Biochemist: Our target is a DUF1918 domain-containing protein from Actinomycetota, possibly just one domain of it, and our binder is a nanobody.

The target sequence is: MTSSTDNDELKVNAKVVAKDDLPGVPAGTPGRVTLKNGFRWTRYRVEFDNGVGIGSLDRAQLVPRKEYEAQQKAAG

The starting nanobody is: QLQLVESGGGLVQAGGSMRLSCAASGSIDDYEDGWHRQAPGKQRELVAAINDGRTYYDDSVKGRFTISRDNTKNTVYLQMNSLKVEDTAVYYCARPDLYYNFQTYWGQGTQVTVSS

Backbone model:
Amino acid sequence: MTSSTDNDELKVNAKVVAKDDLPGVPAGTPGRVTLKNGFRWTRYRVEFDNGVGIGSLDRAQLVPRKEYEAQQKAAG
Amino acid sequence: QLQLVESGGGLVQAGGSMRLSCAASGSIDDYEDGWHRQAPGKQRELVAAINDGRTYYDDSVKGRFTISRDNTKNTVYLQMNSLKVEDTAVYYCARPDLYYNFQTYWGQGTQVTVSS
Repeated sequence: MTSSTDNDELKVNAKVVAKDDLPGVPAGTPGRVTLKNGFRWTRYRVEFDNGVGIGSLDRAQLVPRKEYEAQQKAAG
Repeated sequence: QLQLVESGGGLVQAGGSMRLSCAASGSIDDYEDGWHRQAPGKQRELVAAINDGRTYYDDSVKGRFTISRDNTKNTVYLQMNSLKVEDTAVYYCARPDLYYNFQTYWGQGTQVTVSS
């Protein structure tokens, strides 16, 4: 079963933002998921809008862009 | 190119134990390693996985199998205890690329046969 309640997994082409600083990518930099892999734990490759591509990213290192924007509005 | 070589398989009686080894060649990256198995006439299935101290086990092997990794030897192990006839399969180690081309590397497989 692929449960509709179960995972926060990103799709290829998902728009994301770096949650914290990454090598060459400041926190808040937007990007796009280009690839994903893993048996049990999904890891991502993101091409960030500043021209930097980073692989082996964990889901926790990325925030979906719409979620990030909502968080920014809530913070005021 | 990463290459994976399994060893340690063979014939064992039910209730017995066996340890599989998977030696990796090439550069060492800290990624997920998995043991998969394929029984005759069945699809290949993930049995156990390890990533940076986290482990996963299929329900059919929990409490009986233990995956471990020795980074100094670039080797992944599967300790199999309390073996059952239904554990009979070809066991493959595998490592997904998580940095560049995102393809998965597979070993050649090692036969484990559990006799009653």

Where do they meet?

Structural biologist: All structures and binding outcomes here are computed, not measured. Numbering runs sequentially along each chain, without an antibody scheme. The target presents a loop bearing Phe39 and Trp41, flanked by strand residues Leu35 to Asn37 and Arg43 to Arg45, with Ser56 and Asp58 nearby.

Biochemist: Binder Glu32 hydrogen-bonds to that loop's backbone, Asn51 touches target Trp41, and Ala94 touches target Phe39. Does E32R/N51Q/A94E weaken or strengthen binding?

Structural biologist: It greatly weakens predicted binding, so we keep the starting design. No reliable pose emerges. A charge beside target Phe39 or the reversed charge at binder position 32 could be responsible.

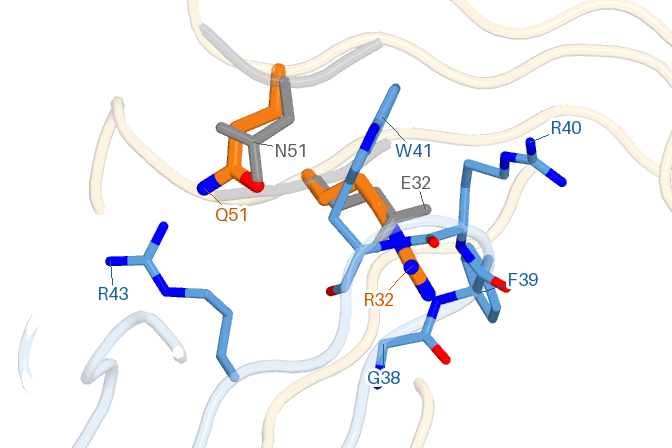
E32R and N51Q, overlaid on the earlier pose near target Gly38 to Trp41 and Arg43, with old side chains gray, new ones orange and target residues blue. Throughout, dashed lines are the polar contacts of just the one model drawn; a bond that most other predictions lack is treated as absent in the text.

Biochemist: Binder Tyr99 lies against target Gly55 and Ser56, Gln103 grazes target Asn37, and Gly53 has no steady partner. Determine whether binding rises after G53K/Y99E/Q103K.

Structural biologist: Yes, predicted binding rises sharply, making this the running best. Glu99 gives up the ring's packing but keeps a backbone hydrogen bond to target Arg45, and neither lysine gains a firm contact. An acid may suit that basic neighborhood, but the contacts don't explain the gain or single out an edit.

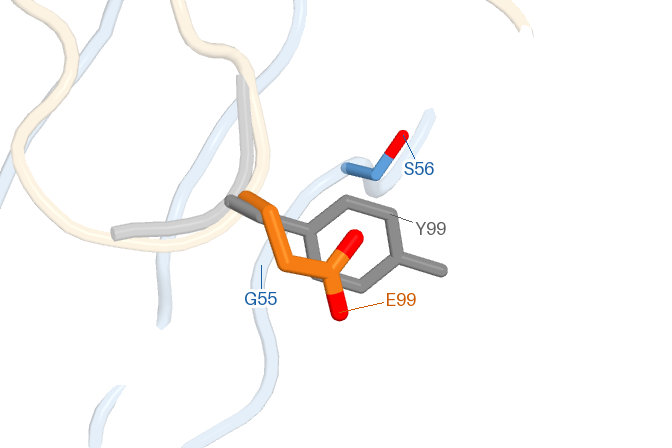
Y99E beside target Gly55 and Ser56.

Biochemist: Binder Leu98 touches target Asn37 and Arg43 and pairs backbones with Ser56. Would L98N bind any differently from the running best?

Structural biologist: Yes, more weakly in the prediction. Asn98 adds a hydrogen bond to target Ser56 but leaves Asn37, and binder Glu99 loses its bond to target Arg45. Leucine may better suit the hydrocarbon stem of target Arg43.

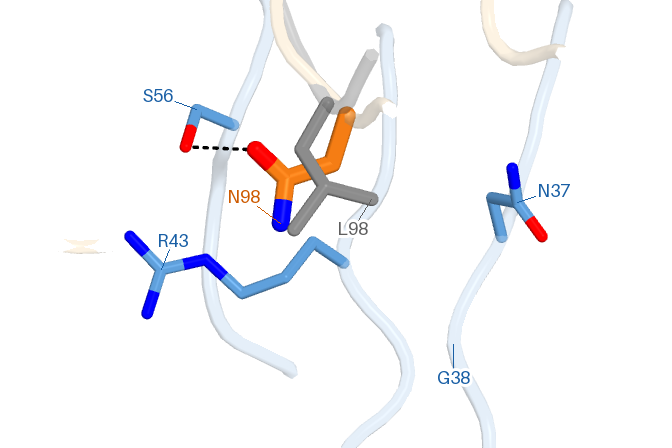
L98N among target Asn37, Gly38, Arg43 and Ser56.

Biochemist: Binder Asn51 rests on target Trp41. Does N51D weaken or strengthen binding?

Structural biologist: It weakens modelled binding considerably. Asp51 keeps that contact and forms a salt bridge with target Arg43, but binder Arg54 sits near that same positive charge, and CDR3 loses backbone bonds to target Ser56 and Arg45. Those costs may outweigh the bridge in this design.

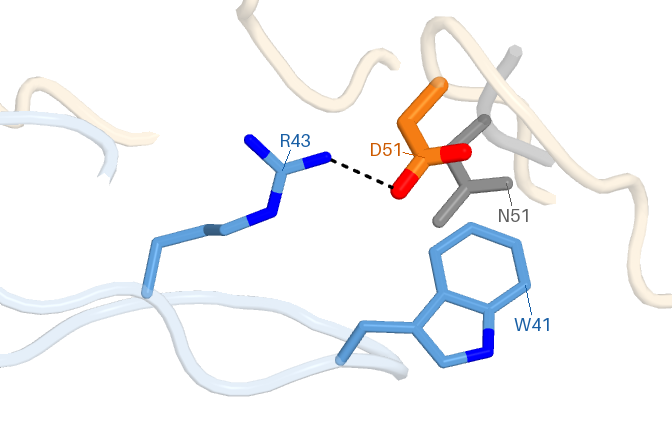
N51D beside target Trp41 and Arg43.

Biochemist: Besides Asn51 on target Trp41, the binder has Pro96 against target Asn37 and Phe39, and Lys103 brushing target Asn37. Does binding rise after N51D/P96L/K103P?

Structural biologist: No, it is predicted to fall steeply. Asp51 again bridges to target Arg43, Leu96 adds target Gly38, and Pro103 has no stable contact. Binder Phe102 loses target Leu35 and Lys36, which may matter, though N51D alone is already costly.

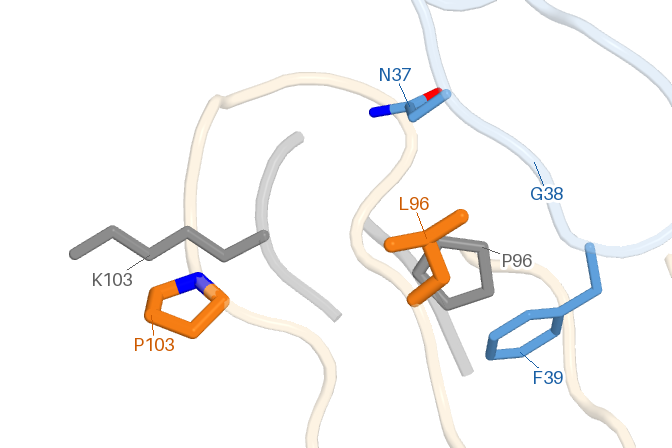
P96L and K103P with target Asn37, Gly38 and Phe39.

Biochemist: Binder Ala49 sits against target Trp41. Would A49V change binding?

Structural biologist: Yes, it is expected to be much weaker. Val49 touches target Phe39 as well, while binder Glu32 loses its bond to the target's Arg40 backbone. The branched side chain probably crowds the loop.

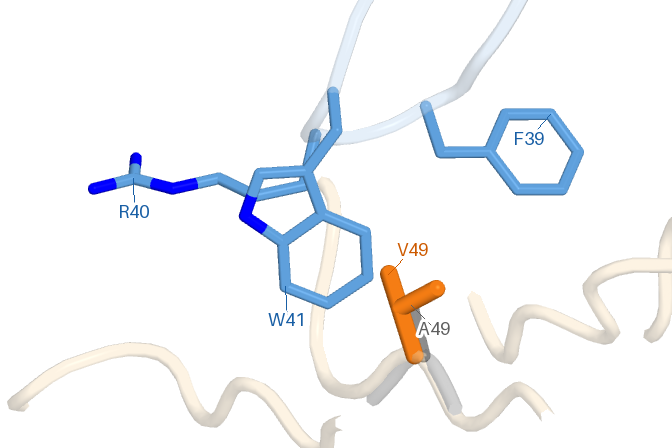
A49V against target Phe39, Arg40 and Trp41.

Biochemist: Binder Phe102 spreads across target Leu35 to Asn37, Arg43 to Arg45, and Gly55. Does F102S weaken or strengthen binding?

Structural biologist: It weakens predicted binding. Ser102 hydrogen-bonds to the target's Lys36 backbone, but the ring's packing disappears. New CDR2 salt bridges apparently cannot replace a broad nonpolar face laid over the strands.

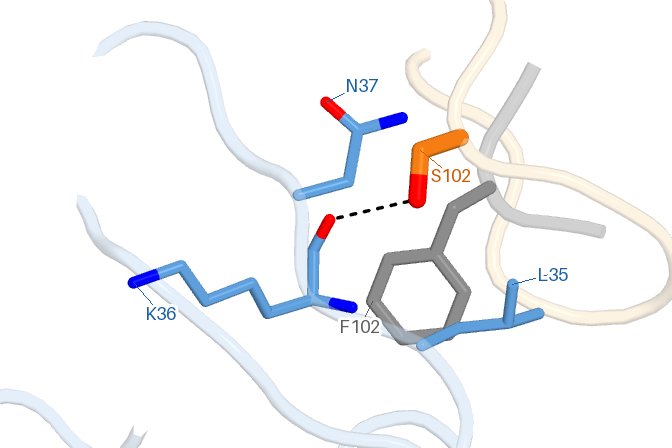
F102S near target Leu35, Lys36 and Asn37, with the old binder overlaid on the new pose.

Biochemist: Return to binder Asn51, on target Trp41. Determine whether binding rises after N51V.

Structural biologist: No, computed binding stays about level, so the running best stands. Val51 touches target Trp41 and Arg43. Binder Asp30 gains backbone hydrogen bonds while CDR3 loses some, possibly an even trade.

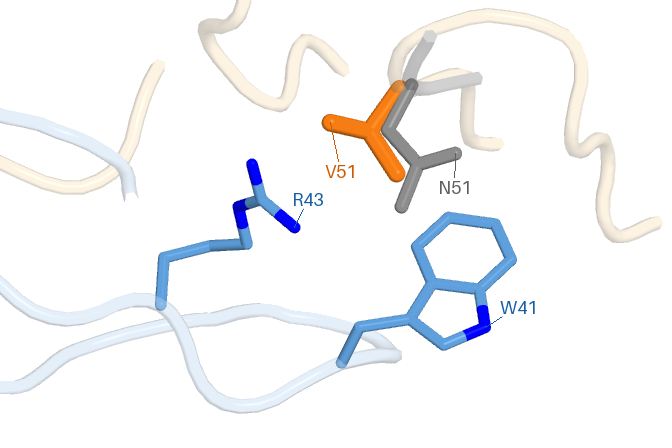
N51V near target Trp41 and Arg43, with the old binder overlaid on the new pose.

Biochemist: Binder Ala49 and Asn51 both meet target Trp41, while Asp52 has no regular partner. Would A49E/N51F/D52Y bind any differently?

Structural biologist: Yes, far more weakly, the prediction says. Glu49 bridges to target Arg43, and both new rings reach target Asp58. However, binder Glu32 loses much of its hold on the loop. As with A49V, added bulk may displace existing contacts.

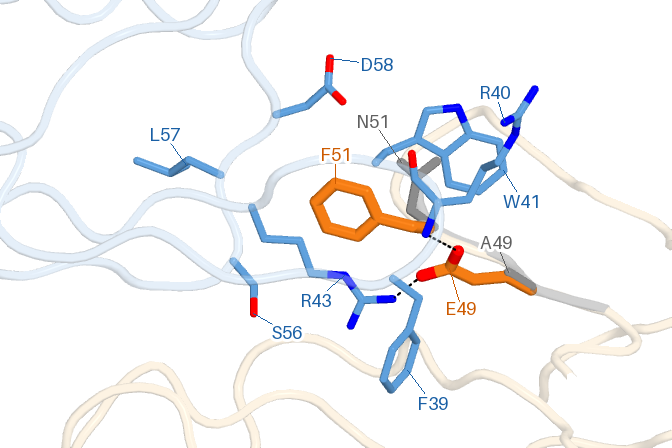
A49E and N51F near target Phe39, Trp41, Arg43 and Asp58, with the old binder overlaid on the new pose.

Biochemist: Binder Gly34 skims target Phe39, Asn51 meets target Trp41, and Thr104 touches target Phe39 and hydrogen-bonds to Asn37. Does G34L/N51M/T104N weaken or strengthen binding?

Structural biologist: It severely weakens predicted binding, leaving no trustworthy pose to inspect. Leucine might fill the space target Phe39 needs, but that is conjecture.

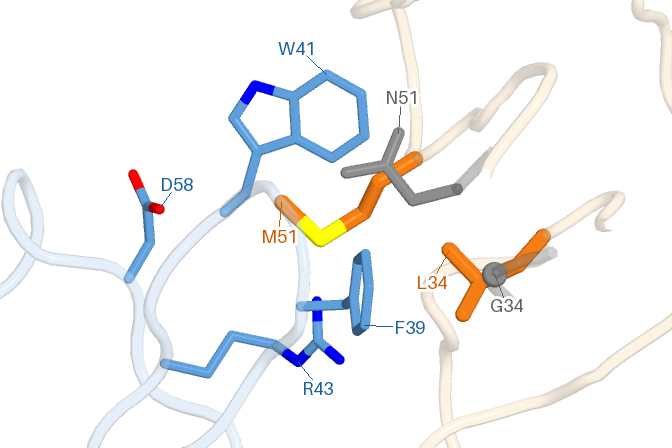
N51M and G34L with target Phe39, Trp41, Arg43 and Asp58.

Biochemist: Binder Lys53 has no steady contact, Tyr100 grazes target Leu35 and Arg45, and Asn101 grazes that same leucine. Does binding rise after K53E/Y100N/N101F?

Structural biologist: No, modelled binding drops sharply. None of the new residues engages firmly, and binder Thr104 loses its bond to target Asn37. The charge reversal or a reshaped CDR3 may contribute, but direct contacts explain little.

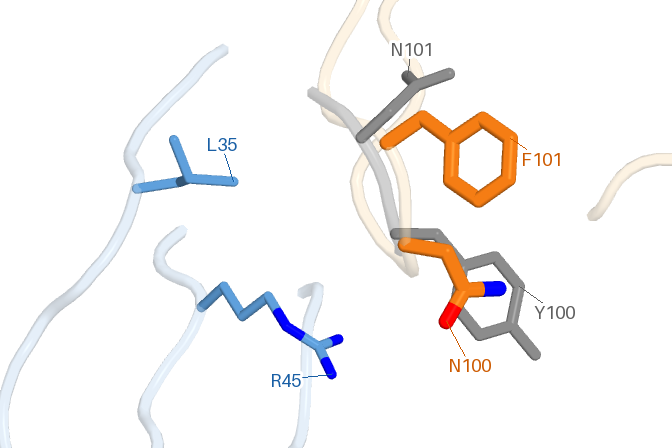
Y100N and N101F near target Leu35 and Arg45.

Biochemist: Binder Glu32 bonds to the target loop's backbone, Arg54 lies on target Trp41, and Pro96 meets target Asn37 and Phe39. Would E32V/R54Q/P96L bind differently from the running best?

Structural biologist: No, essentially no differently in the prediction, and it isn't kept. Val32 loses the hydrogen bonds but still touches both target rings, Gln54 stays on target Trp41, and Leu96 adds target Gly38. Either those bonds are dispensable or the other edits compensate.

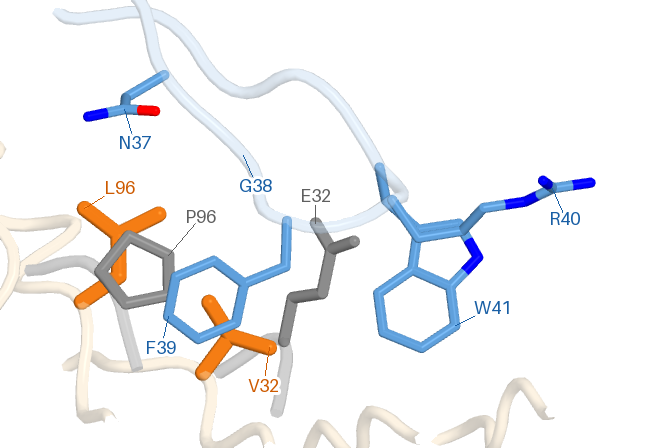
E32V and P96L along target Asn37 to Trp41.

Biochemist: Take binder Pro96 alone, against target Asn37 and Phe39. Does P96V weaken or strengthen binding?

Structural biologist: It strengthens predicted binding and joins the running best. Val96 has the same partners, so new contacts aren't the explanation. Valine may fit more snugly, or free the backbone from proline's constraint.

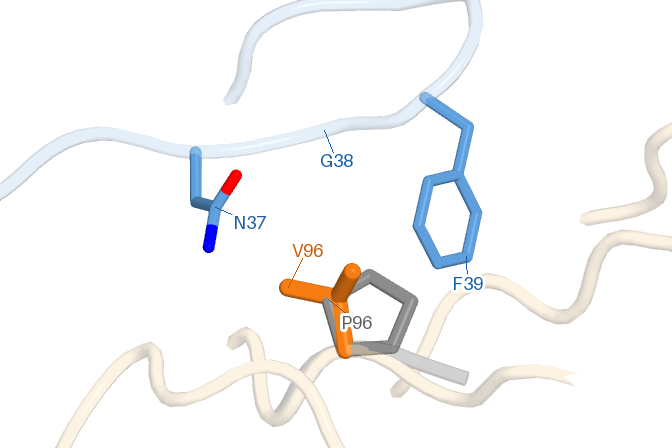
P96V beside target Asn37, Gly38 and Phe39.

Biochemist: Binder Glu32 still holds the loop and Arg54 meets target Trp41, while Leu98 touches target Arg43 and pairs backbones with Ser56. Determine whether binding rises after E32T/R54Q/L98F.

Structural biologist: No, computed binding falls. Gln54 keeps its contact, but Thr32 lacks the loop hydrogen bonds. Phe98 reaches target Asn37, while CDR3's backbone bonds to target Ser56 and Arg45 vanish. Losing bonds in both regions may be the cost.

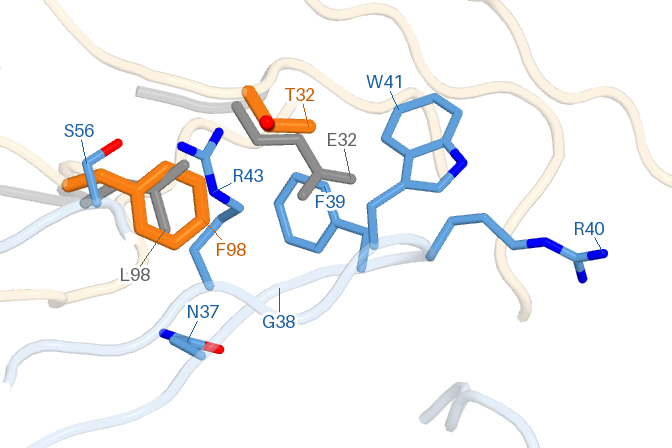
L98F and E32T with target Asn37 to Trp41, Arg43 and Ser56.

Biochemist: Binder Asp52 brushes target Arg43, Phe102 covers the strands, and Thr104 meets target Asn37 and Phe39. Would D52W/F102H/T104M change binding?

Structural biologist: Yes, it is predicted to be far weaker. Trp52 finds no lasting partner, His102 loses target Arg43, Tyr44 and Gly55, and Met104 lacks the hydrogen bond to target Asn37. Both CDR3 losses plausibly contribute.

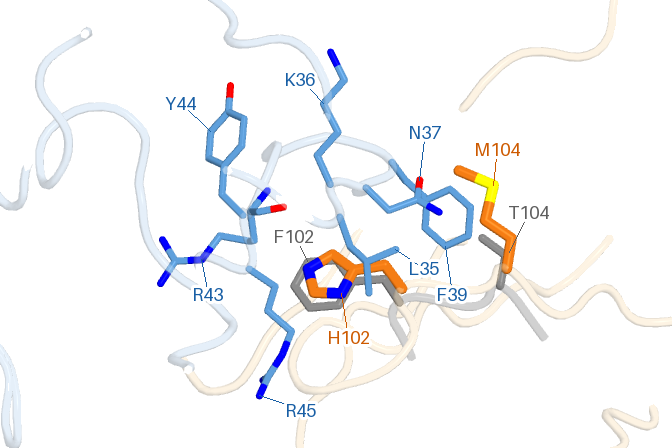
F102H and T104M with target Leu35 to Asn37, Phe39 and Arg43 to Arg45.

Biochemist: Binder Asp30 hydrogen-bonds to target Ser56, Lys53 remains unengaged, and Phe102 spans the strands. Does D30E/K53W/F102S weaken or strengthen binding?

Structural biologist: It greatly weakens modelled binding. Glu30 keeps target Ser56 and Trp53 reaches target Arg43, but Ser102 again forfeits the packing. Since F102S hurts by itself, it probably accounts for part of the drop.

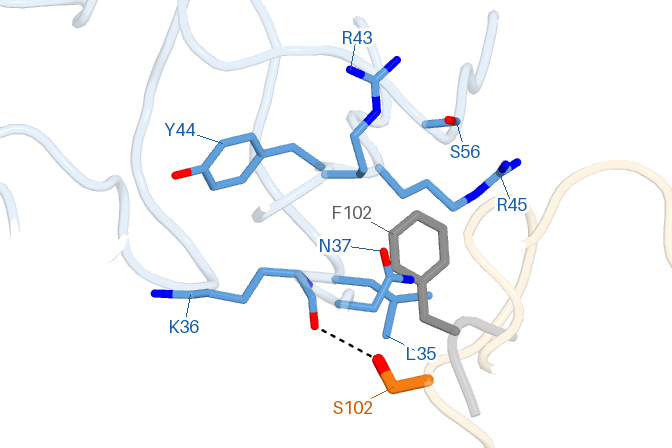
F102S with target Leu35 to Asn37, Arg43 to Arg45 and Ser56.

Biochemist: Binder Ile28 has no stable contact, Asn51 rests on target Trp41, and Thr55 just brushes that ring. Does binding rise after I28L/N51D/T55I?

Structural biologist: Yes, predicted binding rises, and these edits are kept. Leu28 and Ile55 add no contacts. Binder Asp51 and Asp30 bridge to target Arg43, and binder Arg54 pairs with target Asp58. Unlike with N51D alone, CDR3's backbone bonds survive. Val96 or the accompanying edits may let the aspartate fit, but no design separates their effects.

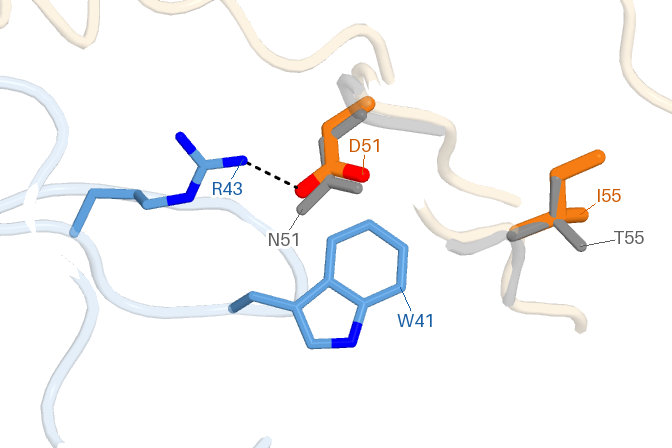
N51D and T55I near target Trp41 and Arg43.

Biochemist: Which design is best overall?

Structural biologist: That one, carrying I28L/N51D/G53K/T55I/P96V/Y99E/Q103K. It is predicted to bind far better than the start, with a confidently modelled interface.

Its sequence is: QLQLVESGGGLVQAGGSMRLSCAASGSLDDYEDGWHRQAPGKQRELVAAIDDKRIYYDDSVKGRFTISRDNTKNTVYLQMNSLKVEDTAVYYCARVDLEYNFKTYWGQGTQVTVSS

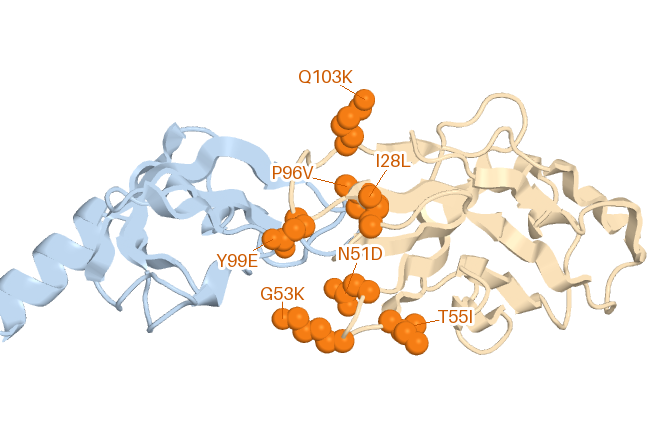
The final complex, with the target pale blue, the binder pale orange and side chains that differ from the start as orange spheres.

Biochemist: So what does this target want from a binder?

Structural biologist: The predictions favor a close, uncrowded fit around its aromatic loop. Binder His36, Leu46, Ala94, Val96 and Thr104 surround target Phe39, while binder Ala49, Asp51, Arg54 and Tyr56 line target Trp41. Binder Glu32 bonds to the loop's backbone, though valine is tolerated there in one combination.

Single edits give the clearest guidance for the binder: a small alanine at 49, valine over proline at 96, nonpolar leucine at 98, and phenylalanine at 102 to cover the strands. The best design also places acids near target Arg43 and bases near target Asp58, although aspartate at binder position 51 depends strongly on its context.

The predictions argue against bulk at 49, small polar replacements at 98 or 102, and salt bridges gained at the expense of existing packing and backbone hydrogen bonds.